# Tuning an antibody Fv against a BolA family protein

The target is a BolA family transcriptional regulator from Cellvibrionales, possibly one domain of it: MMIEDVVASALRTALPDAEITVSLEGSHCSVTVVCDSFSGMRPVARQQKVYAPLMELISSGQLHAVNIDARTP

The starting binder is an antibody Fv: VH: QVQLVQSGAEVKKPGSSVKVSCKASGGSSSIIIISWVRQAPGQGLEWMGGIIIQYGTTNYAQKFQGRVTITADESTSTAYMELSSLRSEDTAVYYCARFDLITSAFEFWGQGTLVTVSS VL: DIVMTQSPDSLAVSLGERATINCKSSQSLSYEMYGRNALAWYQQKPGQPPKLLIYWASKRASGVPDRFSGSGSGTDFTLTISSLQAEDVAVYYCQQNYQLPLTFGQGTKVEIK

Predicted structure:
């Protein structure tokens, strides 16, 4: 529960107009990000944009894995 | 290394408010998650709510919704808990505790702040 | 809310003997993919804040003696002190970190018989 709030907060700060859903299974997160600004971006670029705000959590070991579903509305 | 230092004991009258501070220092994480847990004399532990200092994100136990306000000052790494409309049953020791994401537990606790509500 | 129920409420154990404290949650605390349970145990001595003993139901926190162990999964959890020492006289709390609001058991007081 607490890590879900941290992940959601980090993503909302970086992507303030995105609709964000976070679910947690142990230390694995599934994240859905719906954002107009992903329009015209390749899937890898969308993935990197979602990963960037989470990189400190991942590198410190606080978050082991993130499954990302980054889409347009 | 990680330390949580709380403000001193308070004596309050019913109907007033109290604001307790919790300064976090040490540790390597840039994310500090603080919860407030109270303990009435001779009673158990009761989670009141918490905050992610860097983001200002708060969560409250329903029992305290509307009476408790948790805030933070990121520049000083300090969390605050304000409890309003105090009653005699709010007499308790108020702890801040830091939630650790790796252990998913409260590894570090403040020394506690006694708040006494009496007329 | 997840209700955490400990048994017994108090326990008297002779020095060097085994103390067993049970904790039951009103719903599963299991993260199924990895078999982890969001359950912690704390020790609290008079006039002191709680001290973390066990996290993820079975992992000892740093500096906690080997005589403390946690077990269980799902809804049923156990804290065991294999050989009670004088300094282990305290109140013990289980706590779920599975969902908000975070909730504690009512506590189990451990005394020397």

The heavy chain lies against the target's first helix, around Val6 and Ser9, and reaches Glu56 and Gln62. The light chain meets the N-terminal Met1 and the stretch from Glu25 to His28. Numbering is sequential along each chain, not a standard antibody scheme.

Every structure and every effect on binding here comes from computation, not experiment. Each round modifies the baseline, the best design so far.

## The helix face and its edges

Round 1. Heavy-chain Tyr55 rests on the target's Ser9, Ala10 and Thr13, Leu101 on its Met2, Ile3, Val6 and Gln62, and Ile102 on its Gln62. What happens with Tyr55 to Leu, Leu101 to Glu and Ile102 to Lys?

Prediction: Affinity falls sharply, and no reliable pose emerges. Charge against a largely nonpolar patch may be costly, but the three substitutions cannot be separated.

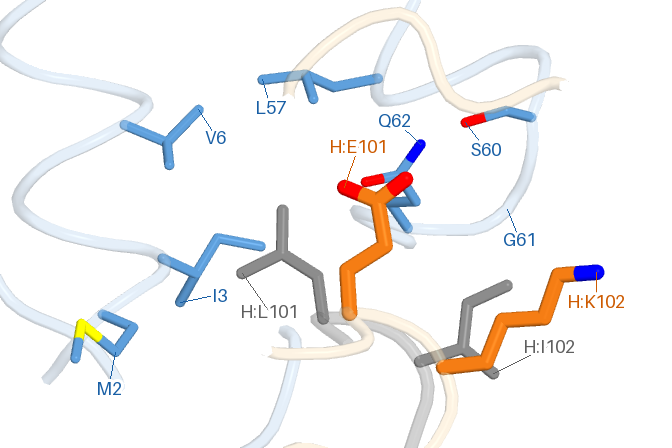
Heavy-chain Leu101 to Glu and Ile102 to Lys overlaid near Ile3, Val6 and Gln62, with old side chains gray, new ones orange and target residues blue. Throughout, dashed lines are the polar contacts of just the one model drawn; the discussion ignores those that don't recur across predictions.

Round 2. Light-chain Leu100 sits against the target's Met1. How does Leu100 to Glu fare?

Prediction: It is expected to reduce affinity. The pose is too uncertain to show why.

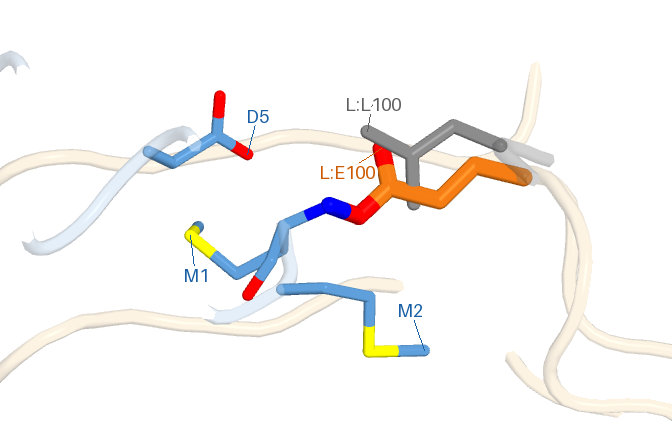
Light-chain Leu100 to Glu beside Met1, Met2 and Asp5.

Round 3. Heavy-chain Tyr55 covers the helix, light-chain Tyr34 packs and hydrogen-bonds with the target's His28, and light-chain Tyr98 grazes its Met1. What about Tyr55 to Asn, Tyr34 to Trp and Tyr98 to Asp?

Prediction: The trio is predicted to impair binding severely. With no dependable pose, it is unclear which tyrosine is missed.

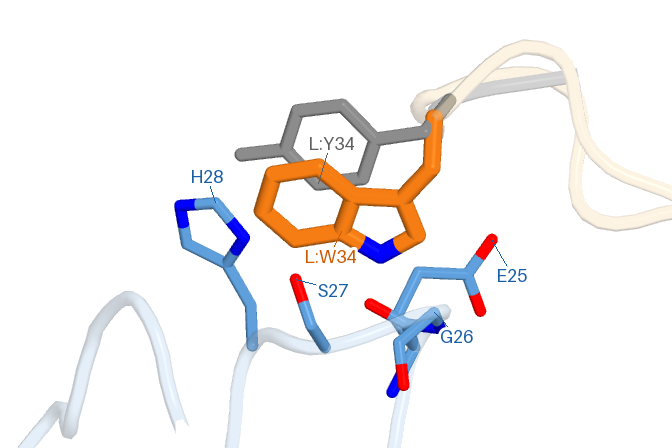
Light-chain Tyr34 to Trp overlaid near Glu25 through His28.

Round 4. Heavy-chain Asp100, in CDR-H3, has no lasting target contact. What does Asp100 to Asn do?

Prediction: Computed affinity holds steady. Asn also stays clear of the target, so the charge seems unimportant.

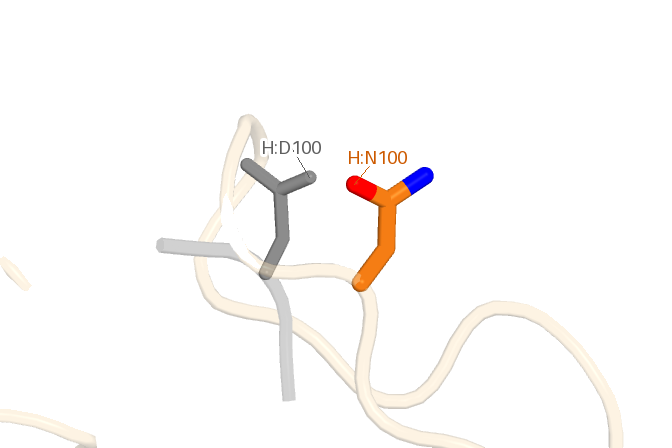
Heavy-chain Asp100 to Asn, with no target residue near enough to draw.

Round 5. Light-chain Lys59, in CDR-L2, makes no consistent contact either. What does Lys59 to Thr do?

Prediction: Predicted affinity rises, and Thr59 joins the baseline. It makes no steady contact itself. Light-chain Tyr31 trades the target's Gly26 for Met1, while Leu100 loosens from Met1, but these shifts do not clearly explain the gain.

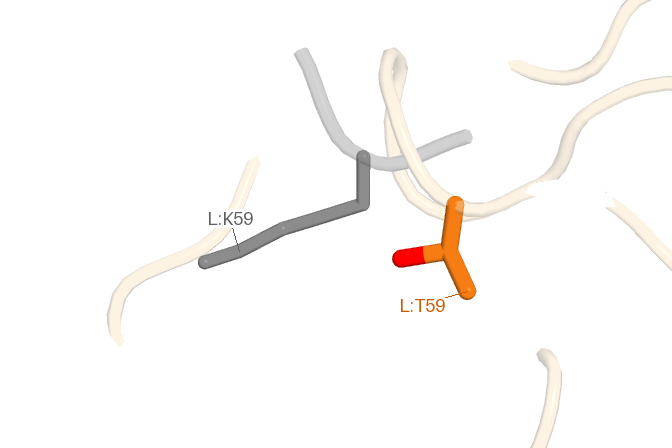
Light-chain Lys59 to Thr, with no target residue near enough to draw.

Round 6. Heavy-chain Thr57 hydrogen-bonds to the target's Ser9, light-chain Tyr31 lies against its Met1 and Leu24, and light-chain Leu100 brushes its Met2 and Asp5. What follows from Thr57 to Leu, Tyr31 to Phe and Leu100 to Phe?

Prediction: Expected affinity drops steeply, with no trustworthy pose. Leu cannot keep the side-chain hydrogen bond to Ser9, one possible cause among several.

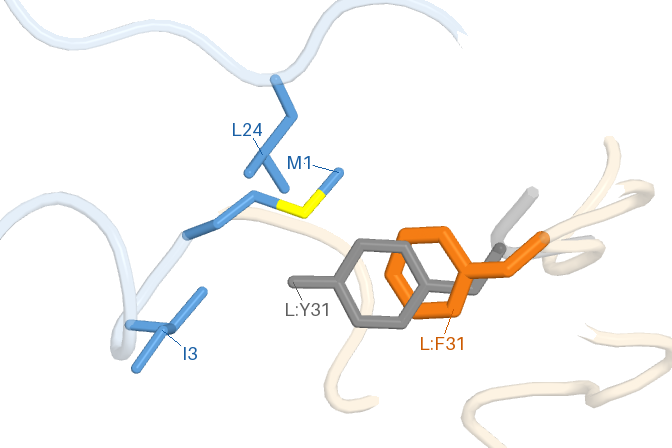
Light-chain Tyr31 to Phe overlaid near Met1, Ile3 and Leu24.

Round 7. Heavy-chain Ser29 skims the target's Gln62, Tyr55 covers its Ser9, Ala10 and Thr13, and Phe99 meets its Met2. How do Ser29 to Thr, Tyr55 to Lys and Phe99 to Leu fare?

Prediction: They are expected to reduce affinity greatly, and the pose is unresolved. All three variants lacking Tyr55 do badly, suggesting its flat ring suits the helix, though none isolates it.

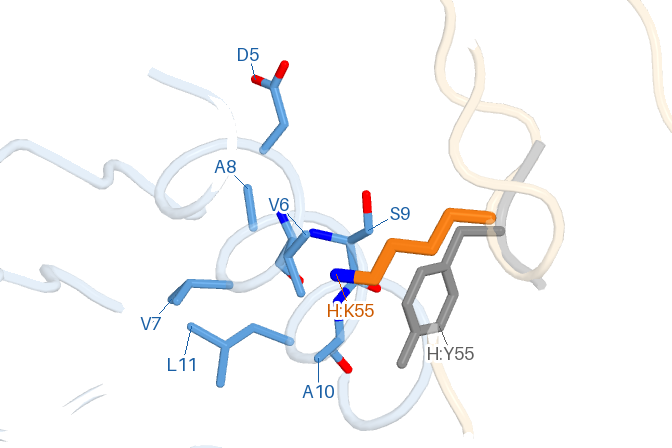
Heavy-chain Tyr55 to Lys overlaid near Val6, Ser9 and Ala10.

Round 8. Heavy-chain Asn59 hydrogen-bonds to the target's Asp5. What comes of Asn59 to Gln?

Prediction: It is predicted to impair binding. Gln keeps the bond and adds packing against Asp5, so the contacts leave the loss unexplained.

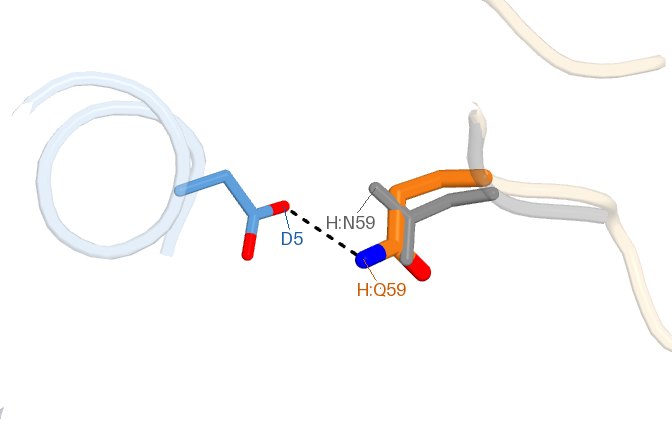
Heavy-chain Asn59 to Gln beside Asp5.

## The Gly26 loop and the N-terminus

Round 9. Light-chain Met33, in CDR-L1, only grazes the target's Gly26 and Ser27. What happens with Met33 to Tyr?

Prediction: Predicted affinity rises sharply, and Tyr33 is carried forward. It nestles against the target's Leu24, Ser27, His28, Cys29 and His64, forms a backbone-to-backbone hydrogen bond with Gly26, and hydrogen-bonds with both the backbone and side chain of His64. A rigid ring with a polar tip probably suits this mixed surface. Light-chain Tyr31 meanwhile lets go of Met1.

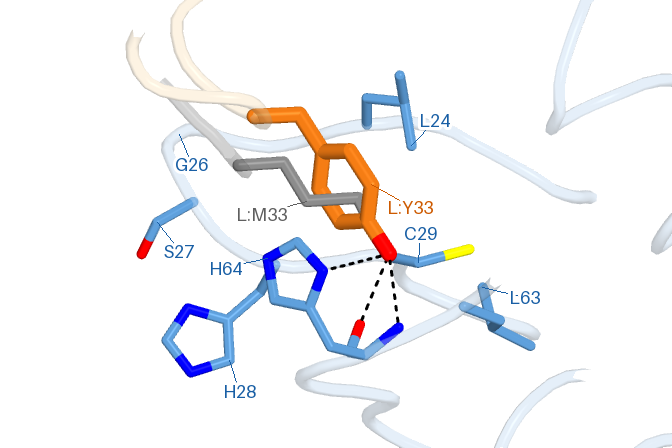
Light-chain Met33 to Tyr among Leu24, Gly26, His28, Cys29 and His64.

Round 10. Light-chain Leu100 lightly touches the target's Met1, Met2 and Asp5. How does Leu100 to Glu fare on this baseline?

Prediction: Expected affinity is essentially unchanged, unlike in round 2, so the baseline stands. Glu hydrogen-bonds to the Met1 backbone and packs against Met2, but repulsion from nearby Asp5 may offset that. Heavy-chain Thr57 picks up Met1, while Asn59 loses its bond to Asp5.

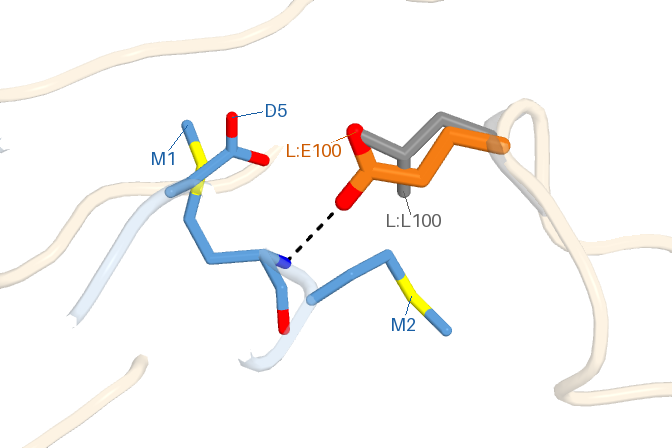
Light-chain Leu100 to Glu beside Met1, Met2 and Asp5.

Round 11. Light-chain Tyr33 spans the target's Leu24, Gly26 to Cys29, and His64. What does Tyr33 to Leu do?

Prediction: It is predicted to impair binding heavily. Leu merely brushes Leu24 and Gly26, and the hydrogen bonds vanish, though light-chain Tyr31 regains Met1. Hydrophobicity alone appears insufficient here.

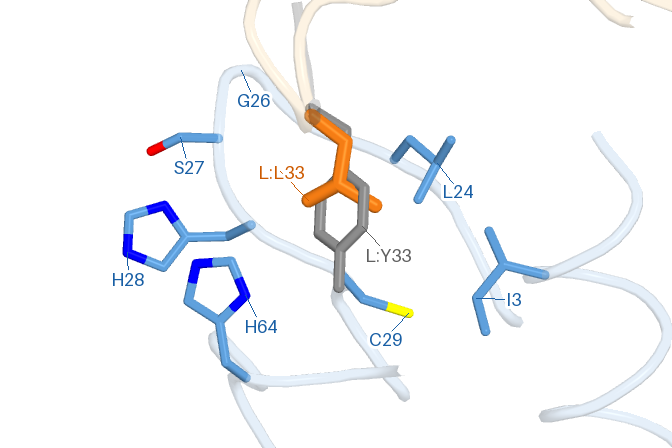
Light-chain Tyr33 to Leu near Leu24, Gly26, His28 and His64.

## The heavy chain at the start of the helix

Round 12. Heavy-chain Ile52 presses against the target's Asp5 and Val6. What follows from Ile52 to Val?

Prediction: Predicted affinity falls a long way. Val contacts Met1 instead, and two hydrogen bonds go: heavy-chain Asn59 to Asp5, and one from light-chain Tyr33 to His64. Ile's extra carbon may help seat the whole Fv.

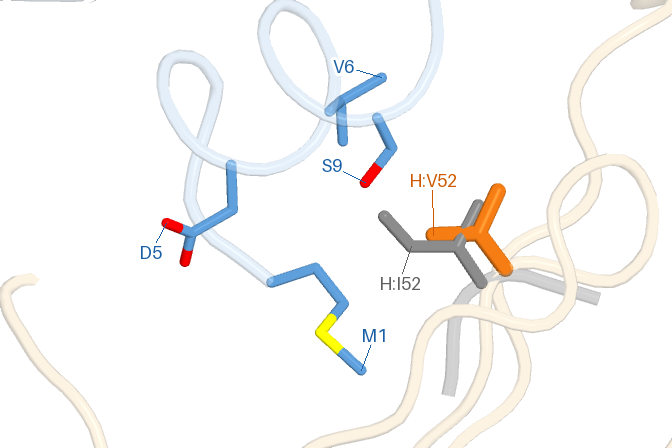
Heavy-chain Ile52 to Val near Met1, Asp5, Val6 and Ser9.

Round 13. Heavy-chain Phe99 now has no persistent target contact. What about Phe99 to Tyr?

Prediction: Modelled binding stays level. Tyr reaches the target's Met2 and heavy-chain Ile33 gains Val6, but not enough changes to replace the baseline.

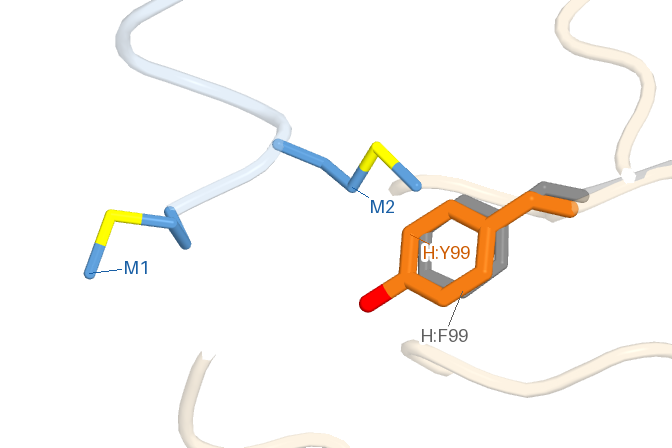
Heavy-chain Phe99 to Tyr near Met1 and Met2.

Round 14. Heavy-chain Gly50 makes no regular contact with the target. What does Gly50 to Ala do?

Prediction: Expected affinity is about the same, and Gly stays. The methyl just reaches the target's Met2, and heavy-chain Ile31 settles against Val6. There seems to be room, but little to gain.

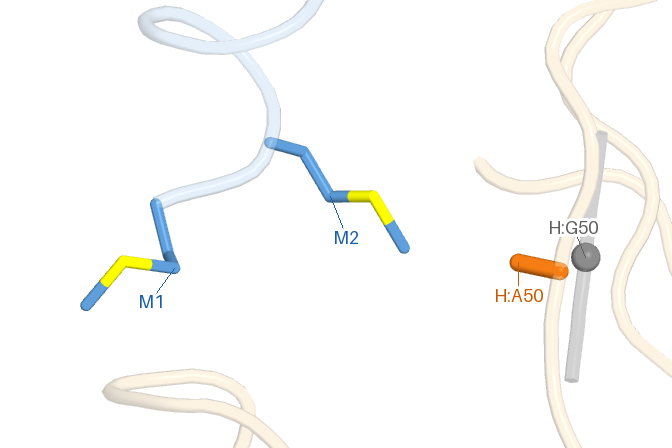
Heavy-chain Gly50 to Ala near Met1 and Met2.

## The light-chain loops and their neighbours

Round 15. Light-chain Tyr33 packs along the target's Gly26 loop and hydrogen-bonds to its His64. How does Tyr33 to Phe fare?

Prediction: It is expected to reduce affinity, though less than Leu does. Phe keeps Leu24, Ser27, His28, Cys29 and the Gly26 backbone bond, but loses His64. The ring apparently supplies the packing, while the hydroxyl secures His64.

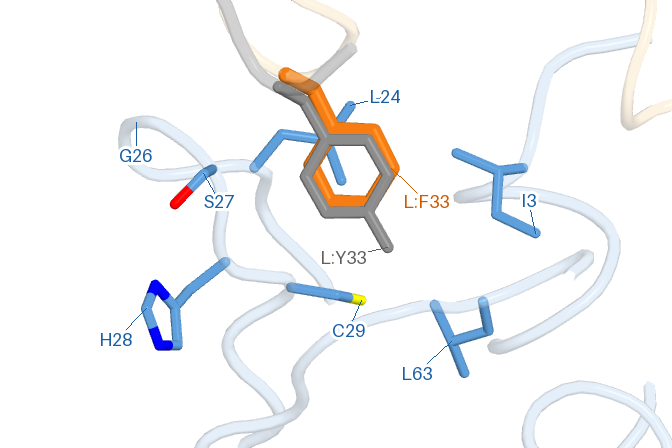
Light-chain Tyr33 to Phe near Leu24, Gly26, His28 and Cys29.

Round 16. Light-chain Leu100 still skims the target's Met1, Met2 and Asp5. What comes of Leu100 to Phe?

Prediction: Computed affinity hardly moves, and the baseline stands. The ring rests on Met2, in what looks like a tolerant position.

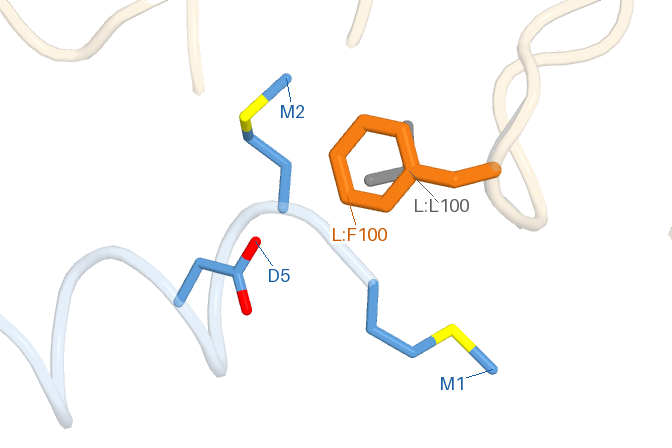
Light-chain Leu100 to Phe beside Met1, Met2 and Asp5.

Round 17. Light-chain Tyr34 now makes only glancing contact with the target's Ile3. What happens with Tyr34 to Gly?

Prediction: Predicted affinity plunges. Gly has no steady contact, and the pose shifts. Light-chain Tyr33 loses Leu24 and its Gly26 bond, while Tyr31 replaces Glu32 against Gly26. Tyr34 probably braces the loop, which flexible glycine would do poorly.

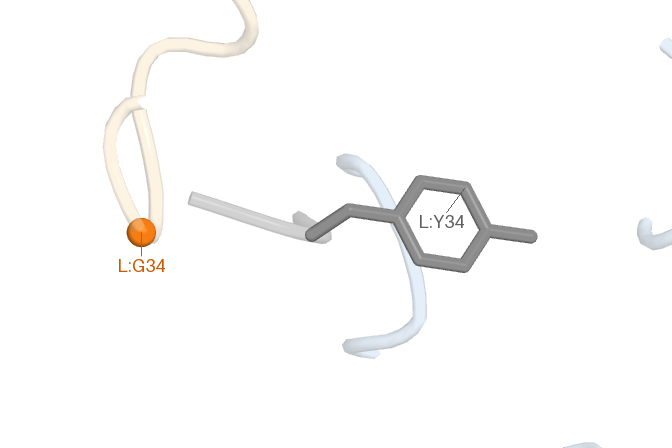
Light-chain Tyr34 to Gly with the two binders overlaid and no target residue near enough to draw.

Round 18. Heavy-chain Ile31 grazes the target's Leu57, light-chain Ser30 has no stable contact, and light-chain Leu100 brushes the target's Met1, Met2 and Asp5. What follows from Ile31 to Val, Ser30 to Tyr and Leu100 to Glu?

Prediction: The set is predicted to improve binding and becomes the baseline. Val31 packs against Val6, Tyr30 stays off the target, and Glu100 bonds to the Met1 backbone while sitting near the like-charged Asp5. Glu100 alone is neutral in round 10, so the gain likely needs at least one of the other two.

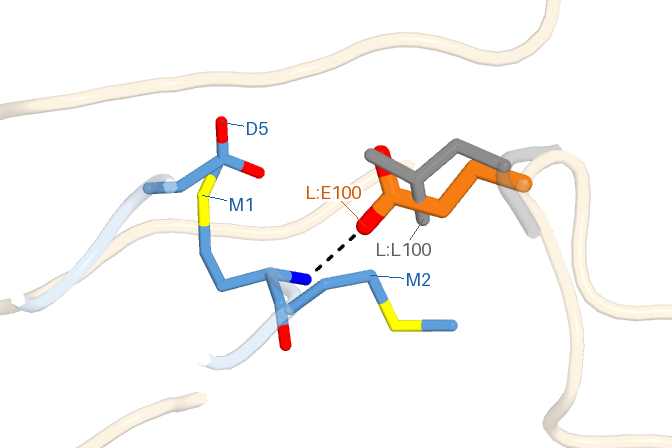
Light-chain Leu100 to Glu beside Met1, Met2 and Asp5.

## What this target wants

The round 18 design is the best overall, with a confidently modelled interface and far higher predicted affinity than the start. It carries heavy-chain Val31 and light-chain Tyr30, Tyr33, Thr59 and Glu100.

Its sequence: VH: QVQLVQSGAEVKKPGSSVKVSCKASGGSSSVIIISWVRQAPGQGLEWMGGIIIQYGTTNYAQKFQGRVTITADESTSTAYMELSSLRSEDTAVYYCARFDLITSAFEFWGQGTLVTVSS VL: DIVMTQSPDSLAVSLGERATINCKSSQSLYYEYYGRNALAWYQQKPGQPPKLLIYWASTRASGVPDRFSGSGSGTDFTLTISSLQAEDVAVYYCQQNYQEPLTFGQGTKVEIK

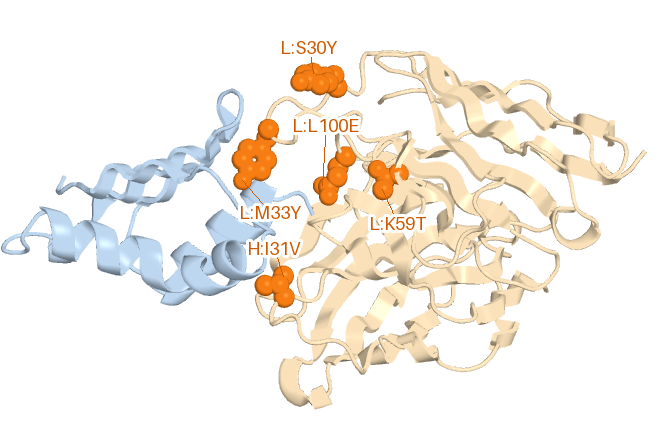
The whole final complex, target pale blue and binder pale orange, with side chains that differ from the start as orange spheres.

The predictions most clearly favor tyrosine at light-chain 33, with a ring for the target's Leu24 to Cys29 stretch and a hydroxyl for His64. They also favor keeping light-chain Tyr34, apparently as support, and heavy-chain Ile52 against Val6.

Along the helix, the favored design uses heavy-chain Tyr55 over Ala10, Thr57 bonded to Ser9, and nonpolar Val31 and Leu101 around Val6, with Ile102 on Gln62. Those positions change only in combination, so the evidence is weaker. Heavy-chain 59 prefers Asn to Gln, and light-chain 59 prefers Thr to Lys, for unclear reasons. With Tyr33 present, light-chain 100 accepts Leu, Phe or Glu.

The predictions argue against shortening heavy-chain Ile52, removing the ring or hydroxyl of light-chain Tyr33, putting glycine at light-chain 34, or replacing several helix-facing residues at once.